The target was 4-carboxymuconolactone decarboxylase from an Acidobacteriota bacterium, or possibly one domain of it.

Target sequence: MTDEEHFEKGLTMLRTMVGDAEADRIRHGWRDMSPDLERFILEFVAGRIWTRSTLDLKTRSLSTIAVLMALGRTSALELNVRMALGNGATKEEIFEVMLHMAPYAGFPAVWDGMKIASRIFSEGRTP

The site was a largely hydrophobic helical surface, and the starting design was a 75-residue minibinder.

Starting sequence: MSRLMRLFLRVVRNTLEEYERTGSGEAAFRATVRRFVGPALTPEENVFAFQGAAFLRDLVREDADEVRRFLRNFD

Modelled complex:
């Protein structure tokens, strides 16, 4: 499979997870920072890593959430919580991963993750 | 809602409520530990509740309003 085929596969993957309009907004944001960044993420991260079948997409999403939360990567965490919902993870599963990290990442990381996830989950609620 | 998530929210809520009542993060921490840490929880849950209460002790002193806003997402 060529680099361009991986890029297109990665873009399709992103569109499947978050929808066409959001995918375009996100990828153009990466491109505006650097065309190499957009290409790296779509070609390699999405196109070569996330397309591997050994782990299903839900498992990949939950694992990614754990790492991003532990490292304090809050912008990436927000995106990956949304992607996890798109990949079939439940709100309960996402909270459980975050709680599971308490002994490994400490409560400051868990608190930050819980804030982000609970805000995302509440976006459909009417005041 | 999972058993562990319910424990987490109870620890958060009790610590905030006791802080608001007493003005003391230490009093809130001790009250939360007294209420939740014990033989009704597994050893892992007891460590979780104790460490969570200690974290919330510091958080409520720093920004009780943040904790209150967080809890509204679970009303």
């Amino acid at each position: 499979m060529t680099d361009e085929e991986h890029f297109e596969k990665g873009l399709t993957m992103l569109r499947t997870m978050v929808g066409d309009a959001e995918a375009d907004r996100i990828r153009h944001g990466w491109r505006d920072m650097s065309p190499d960044l957009e290409r790296f993420i779509l070609e390699f991260v999405a196109g070569r890593i996330w397309t591997r079948s050994t782990l299903d997409l839900k498992t990949r999403s939950l694992s990614t959430i754990a790492v991003l939360m532990a490292l304090g990567r809050t912008s990436a965490l927000e995106l990956n919580v949304r992607m996890a919902l798109g990949n079939g993870a439940t709100k309960e599963e996402i909270f459980e991963v975050m709680l599971h990290m308490a002994p490994y990442a400490g409560f400051p990381a868990v608190w930050d993750g819980m804030k982000i996830a609970s805000r995302i989950f509440s976006e459909g609620r009417t005041p | 809602m999972s058993r562990l998530m319910r424990l987490f929210l109870r620890v958060v809520r009790n610590t905030l409520e006791e802080y608001e009542r007493t003005g003391s993060g230490e009093a809130a921490f001790r009250a939360t530990v007294r209420r939740f840490v014990g033989p009704a929880l597994t050893p892992e849950e007891n460590v979780f509740a104790f460490q969570g209460a200690a974290f919330l002790r510091d958080l409520v002193r720093e920004d009780a309003d943040e904790v209150r806003r967080f809890l509204r997402n679970f009303d």

Binder helices 1, 3 and 4 lay against target residues including Phe95, Leu99, Phe107, Trp111, Met114, Lys115 and Ser118. Below, residues numbered up to 75 are the binder's, and higher numbers are the target's. All structures and binding outcomes here were computed, and none came from an experiment.

## Round 1: Positions 8 and 48

Phe8→Asp and Phe48→Tyr changed two binder rings that touched target Leu99 and Phe107, with Phe8 also reaching Trp111 and Met114. Where both mutations were made, predicted affinity fell sharply. No reliable pose emerged. Burying a charged aspartate was probably costly, though its effect could not be separated from the tyrosine's.

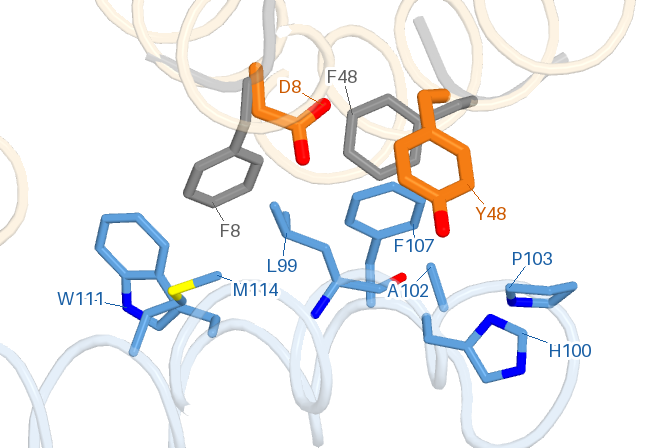
Phe8→Asp and Phe48→Tyr laid onto the earlier pose, with old side chains gray, new ones orange and target residues, including Leu99, Phe107 and Trp111, blue. Throughout, dashed lines are the polar contacts of just the one model drawn; only those that persist from model to model count as bonds in the text.

## Round 2: Position 74

Phe74→Arg replaced a ring resting on target Phe95 and Ser118. The mutation yielded a looser predicted binder, which could not be placed with confidence. A charged group likely made a poor partner for Phe95.

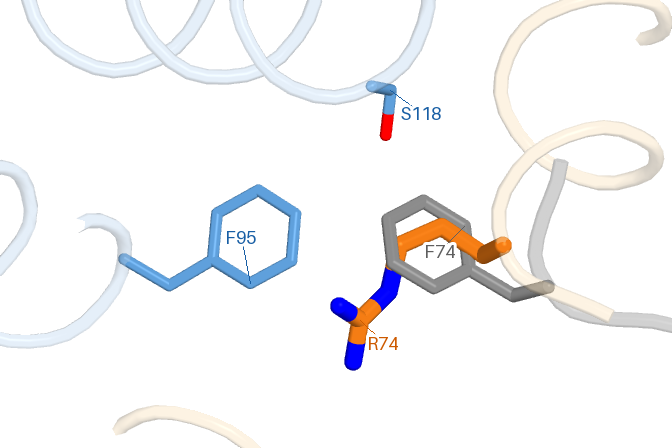
Phe74→Arg beside target Phe95 and Ser118.

## Round 3: Positions 70 and 72

Phe70→Met came with Arg72→Tyr. Phe70 lay against target Trp111, Met114 and Lys115, while Arg72 had no steady partner. The variant was predicted to bind about as well as the working design, still the starting sequence, and was not kept. Met70 held the same partners and Tyr72 grazed Arg125, suggesting that a flexible hydrophobic chain could stand in for the ring.

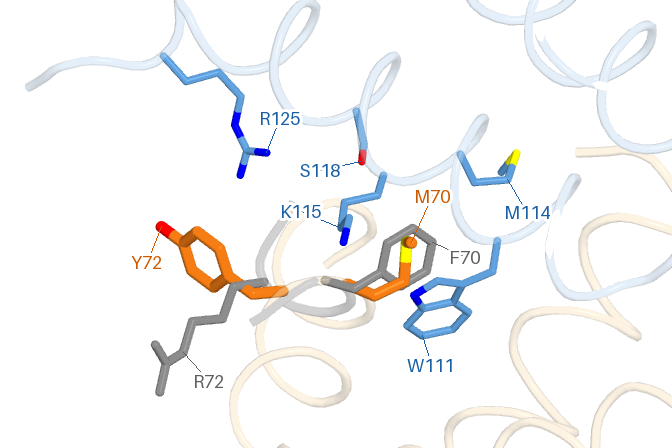
Phe70→Met and Arg72→Tyr with target Trp111, Met114, Lys115 and Arg125.

## Round 4: Position 66

Glu66→Phe removed a carboxylate that hydrogen-bonded to target Trp111 and formed a salt bridge with Lys115. Modelled binding worsened greatly, leaving no dependable pose. Phenylalanine could make neither polar interaction, which probably explained the loss.

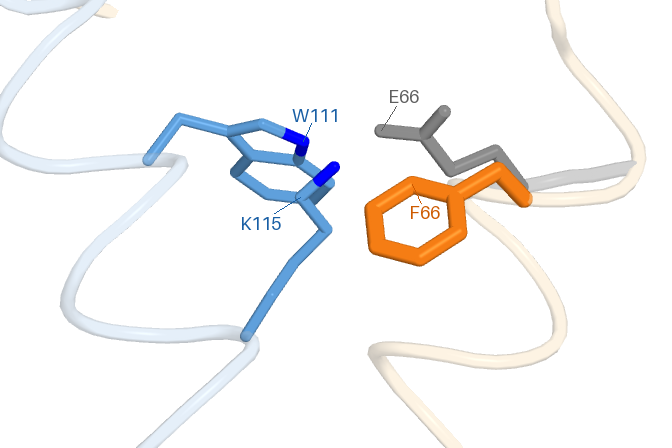
Glu66→Phe laid onto the earlier pose, with target Trp111 and Lys115.

## Round 5: Positions 55 and 73

Phe55→Val was paired with Asn73→Glu. Phe55 covered target Phe107, Pro108 and Trp111, and Asn73 hydrogen-bonded to Ser118 and Ser122. With both made, computed affinity dropped steeply. The binder's placement became uncertain. Valine may have been too short to span the target's rings, but the new charge could also have contributed.

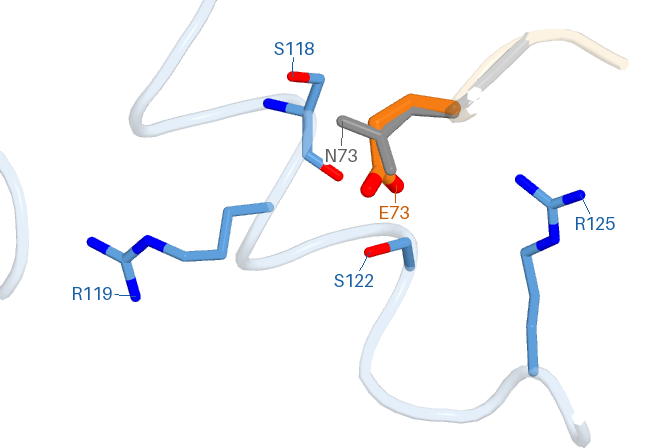
Asn73→Glu laid onto the earlier pose, near target Ser118 and Ser122.

## Round 6: Position 4

Leu4→Asn altered a side chain that leaned on target Leu99. It yielded a binder predicted to match the working design and was not carried forward. Asn4 hydrogen-bonded to Glu96 instead, so a polar contact apparently offset the hydrophobic one lost.

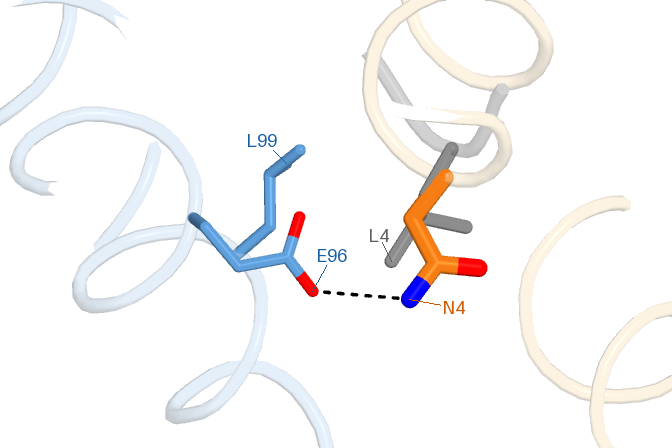
Leu4→Asn with target Glu96 and Leu99.

## Round 7: Positions 55 and 59

Phe55→Leu and Leu59→Trp changed two neighbours of target Trp111. The variant was expected to bind far less avidly than the working design. It had no trustworthy pose. Losing the ring at 55, crowding at 59, or both could have been responsible.

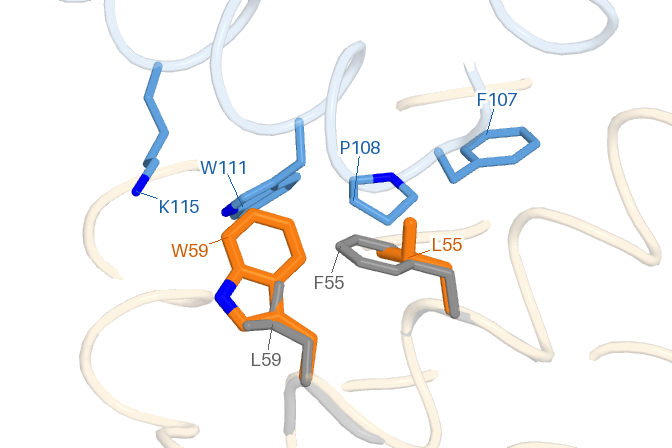
Phe55→Leu and Leu59→Trp laid onto the earlier pose, with target Phe107, Pro108 and Trp111.

## Round 8: Positions 1 and 55

Met1→Thr changed a loop residue with no lasting target contact, and Phe55→Pro removed the ring over Phe107, Pro108 and Trp111. Predicted binding worsened severely, and no convincing complex formed. Proline plausibly disturbed helix 3 as well as giving up packing, although it was not tested alone.

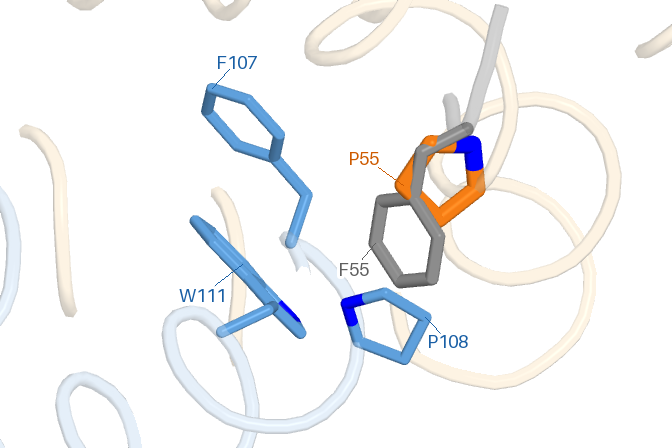
Phe55→Pro with target Phe107, Pro108 and Trp111.

## Round 9: Position 8

Phe8→Met replaced the ring among target Leu99, Phe107, Trp111 and Met114. Where it was made, modelled affinity was preserved, and the working design stayed unchanged. Met8 traded Leu99 for Val110 and kept the other partners, while binder Leu56 reached Phe107 and Trp111. Hydrophobic bulk seemed to matter more here than aromaticity.

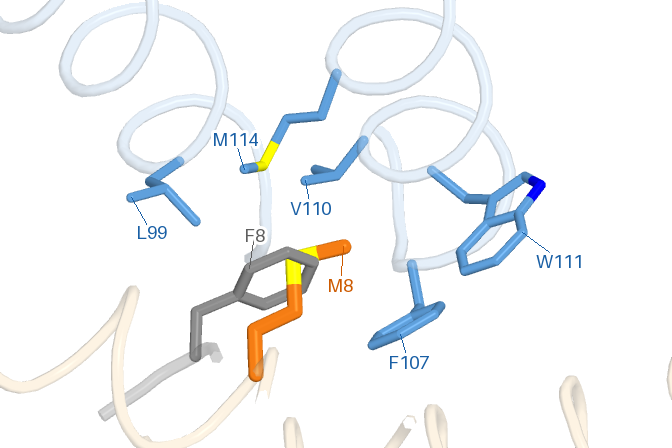
Phe8→Met among target Leu99, Phe107, Val110, Trp111 and Met114.

## Round 10: Positions 55 and 59

Phe55→Tyr added a hydroxyl to the ring over target Phe107, Pro108 and Trp111, and Leu59→Arg put a charge where leucine met Trp111. Together they yielded a looser predicted binder with no well-defined pose. Either polar group may have been costly to bury against these rings.

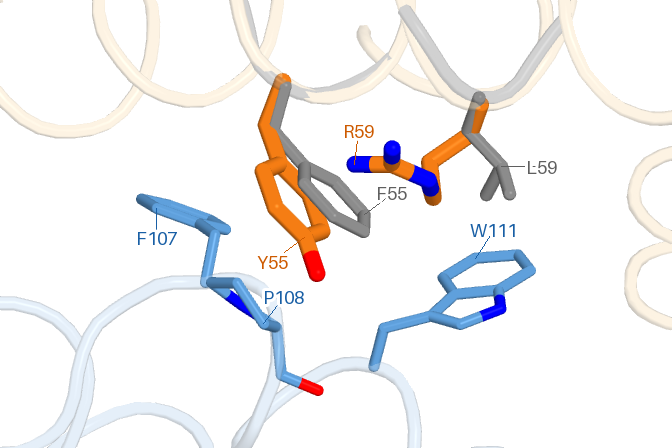
Phe55→Tyr and Leu59→Arg laid onto the earlier pose, with target Phe107, Pro108 and Trp111.

## Round 11: Position 72

Arg72→Ser shortened a helix 4 residue with no steady target partner. The variant was predicted to bind about as well as the working design and was set aside. Ser72 also made no lasting contact, which likely explained the tolerance.

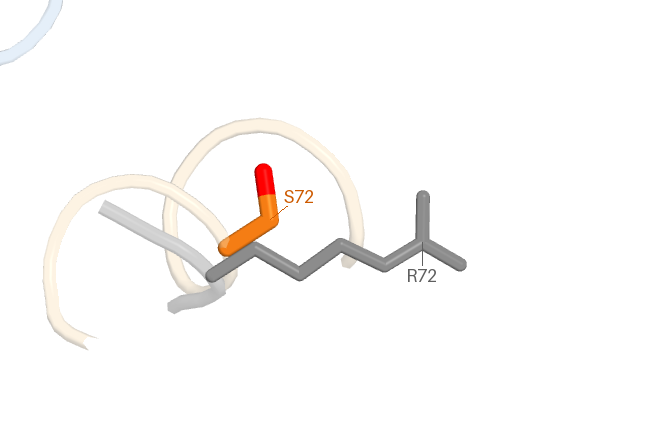
Arg72→Ser, with no target residue near enough to draw.

## Round 12: Position 59

Leu59→Phe enlarged a side chain resting on target Trp111. Computed binding worsened. Phe59 still touched Trp111, but binder Glu66 lost its hydrogen bond to that residue. The bulkier ring may have disturbed the fit around the indole.

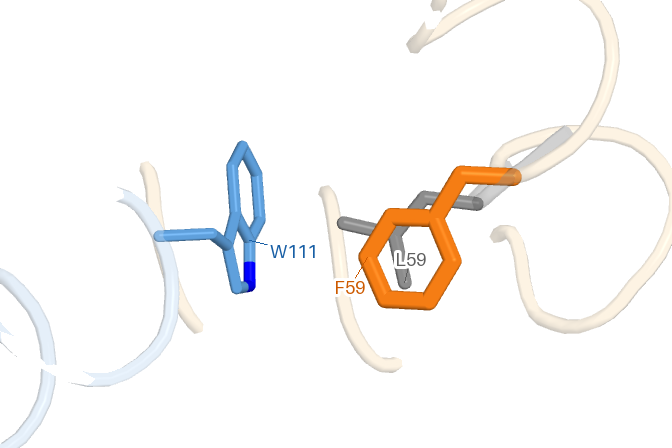
Leu59→Phe against target Trp111.

## Round 13: Positions 4 and 73

Leu4→Arg came with Asn73→Leu. Leu4 had touched target Leu99, and Asn73 had hydrogen-bonded to Ser118 and Ser122. With both made, predicted affinity climbed, and this variant became the working design.

Arg4 stayed on Leu99 and formed a salt bridge with Glu96. Leu73 lay against Lys115 and Ser118, with a backbone hydrogen bond to the latter. Elsewhere, binder Leu56 met Trp111 and binder Phe74 met Met114. Arginine's long stem and charged tip may have suited its mixed surroundings, and leucine the aliphatic part of Lys115, but neither mutation could be credited alone.

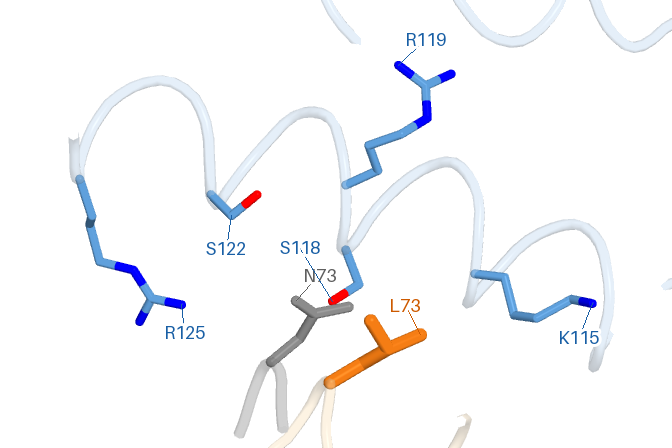
Asn73→Leu with target Lys115, Ser118 and Ser122.

## Round 14: Position 40

Ala40→Gly trimmed a loop residue that did not steadily touch the target. It yielded a binder modelled as equivalent to the working design and was not adopted. Gly40 found no partner either, so the methyl group probably contributed little.

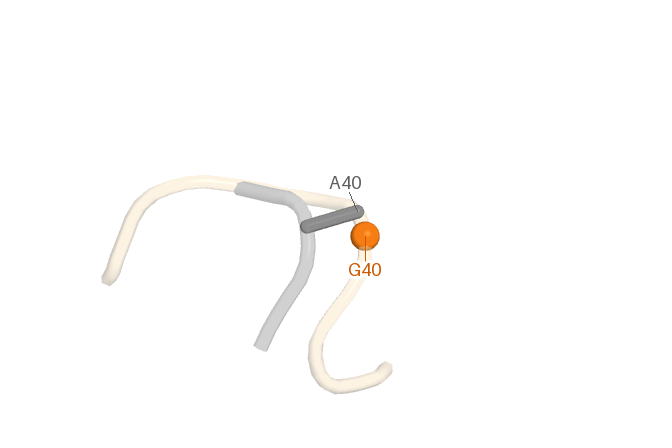
Ala40→Gly, with no target residue within drawing range.

## Round 15: Positions 8 and 48

Phe8→Leu and Phe48→Trp changed the two rings sharing target Leu99 and Phe107. The variant was expected to bind much less avidly than the working design. Leu8 kept only Phe107 and Met114, and Trp48 only Leu99. Binder Ser2 lost a hydrogen bond to Glu96, and Arg4 left Leu99. Shrinking one side chain while enlarging the other apparently spoiled the fit, even though both remained hydrophobic.

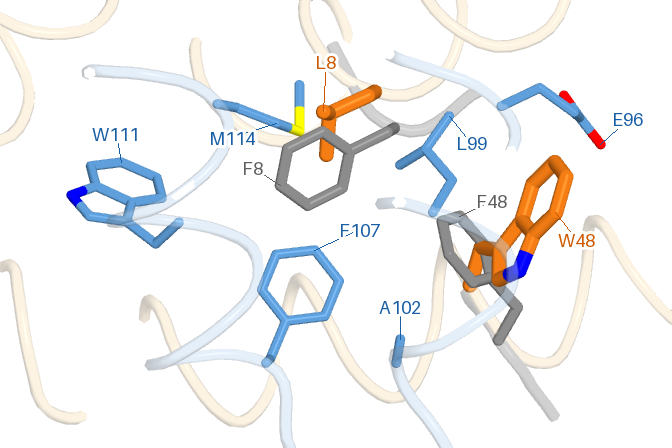
Phe8→Leu and Phe48→Trp with target Leu99, Phe107, Trp111 and Met114.

## Round 16: Position 52

Gly52→Leu added a side chain where helix 3 only brushed target Phe107. Predicted binding improved, and the mutation joined the working design. Leu52 packed against Phe107, probably filling space that glycine had left empty. Leucine's greater helix propensity may also have helped.

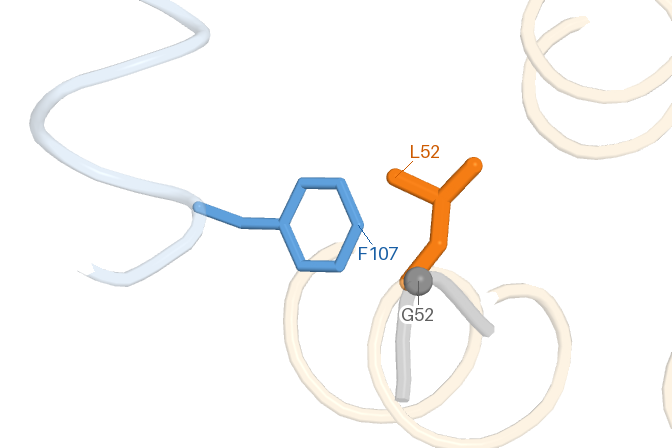
Gly52→Leu beside target Phe107.

## Round 17: Positions 48 and 55

Phe48→Ser and Phe55→Ile removed two rings from around target Phe107, the first also touching Leu99 and the second Pro108 and Trp111. Where both were made, computed affinity plunged. No credible pose remained, plausibly because helix 3 had lost much of its hydrophobic face.

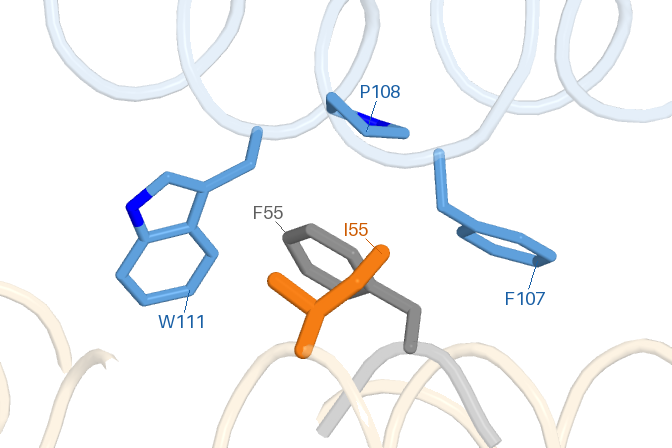
Phe55→Ile with target Phe107, Pro108 and Trp111.

## Round 18: Position 52

Leu52→Arg replaced the leucine lying on target Phe107. It yielded a far looser predicted binder. Arg52 still touched Phe107, but the binder shifted. Binder Asp63 gained polar contacts with Trp111 and Lys115, and Glu66 paired with Arg119, while Met5 lost Met114 and both Phe8 and Val12 lost Trp111. The new polar contacts apparently could not repay the packing lost from helix 1.

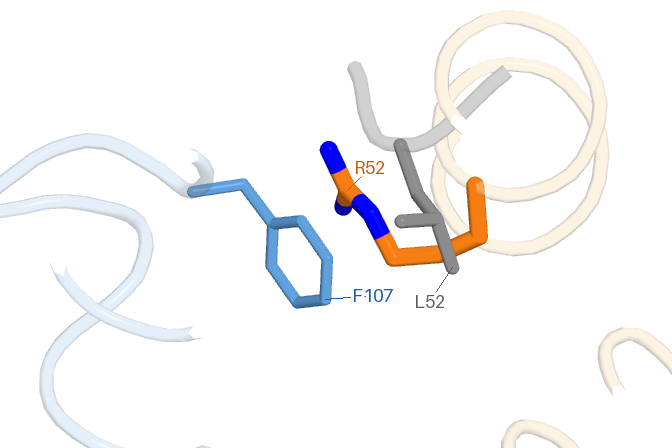
Leu52→Arg beside target Phe107.

## What the predictions favored

The best design came from round 16 and carried Leu4→Arg, Gly52→Leu and Asn73→Leu. It was predicted to bind far better than the start, with a confidently modelled interface.

Final sequence: MSRRMRLFLRVVRNTLEEYERTGSGEAAFRATVRRFVGPALTPEENVFAFQLAAFLRDLVREDADEVRRFLRLFD

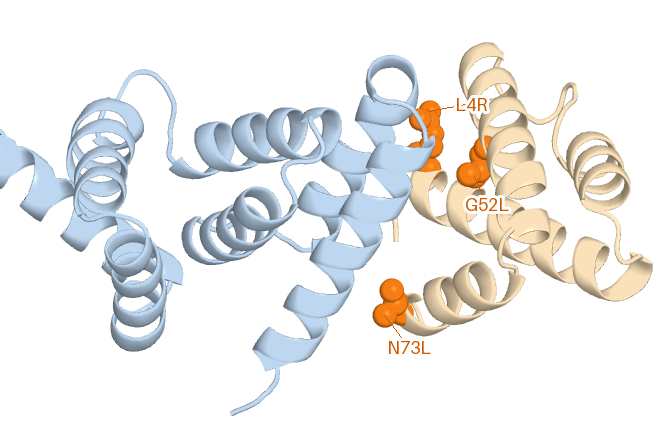
The final complex, with the target pale blue, the binder pale orange and side chains that differ from the start as orange spheres.

The predictions favored a closely fitted hydrophobic face over target Leu99, Phe107, Trp111 and Met114, carried by binder Phe8, Phe48, Leu52, Phe55, Leu59 and Phe70, with Met5 and Phe74 extending it to Phe95. Methionine was tolerated at 8 and 70. Leucine was preferred to glycine or arginine at 52, and to phenylalanine at 59. Every variant that replaced Phe48 or Phe55 fared worse, though each carried a second mutation.

Around that face, the predictions favored polar groups with matching partners, notably Glu66 against target Trp111 and Lys115. Arg4 and Leu73 were favored as a pair, although in the final model Arg4 kept only its Leu99 contact and Ser2 bonded to Glu96. Positions 40 and 72 appeared indifferent to the changes tried. The predictions argued against charge within the hydrophobic face, proline in helix 3, trading Glu66 for a hydrophobic ring, and treating hydrophobic side chains of different shapes as interchangeable.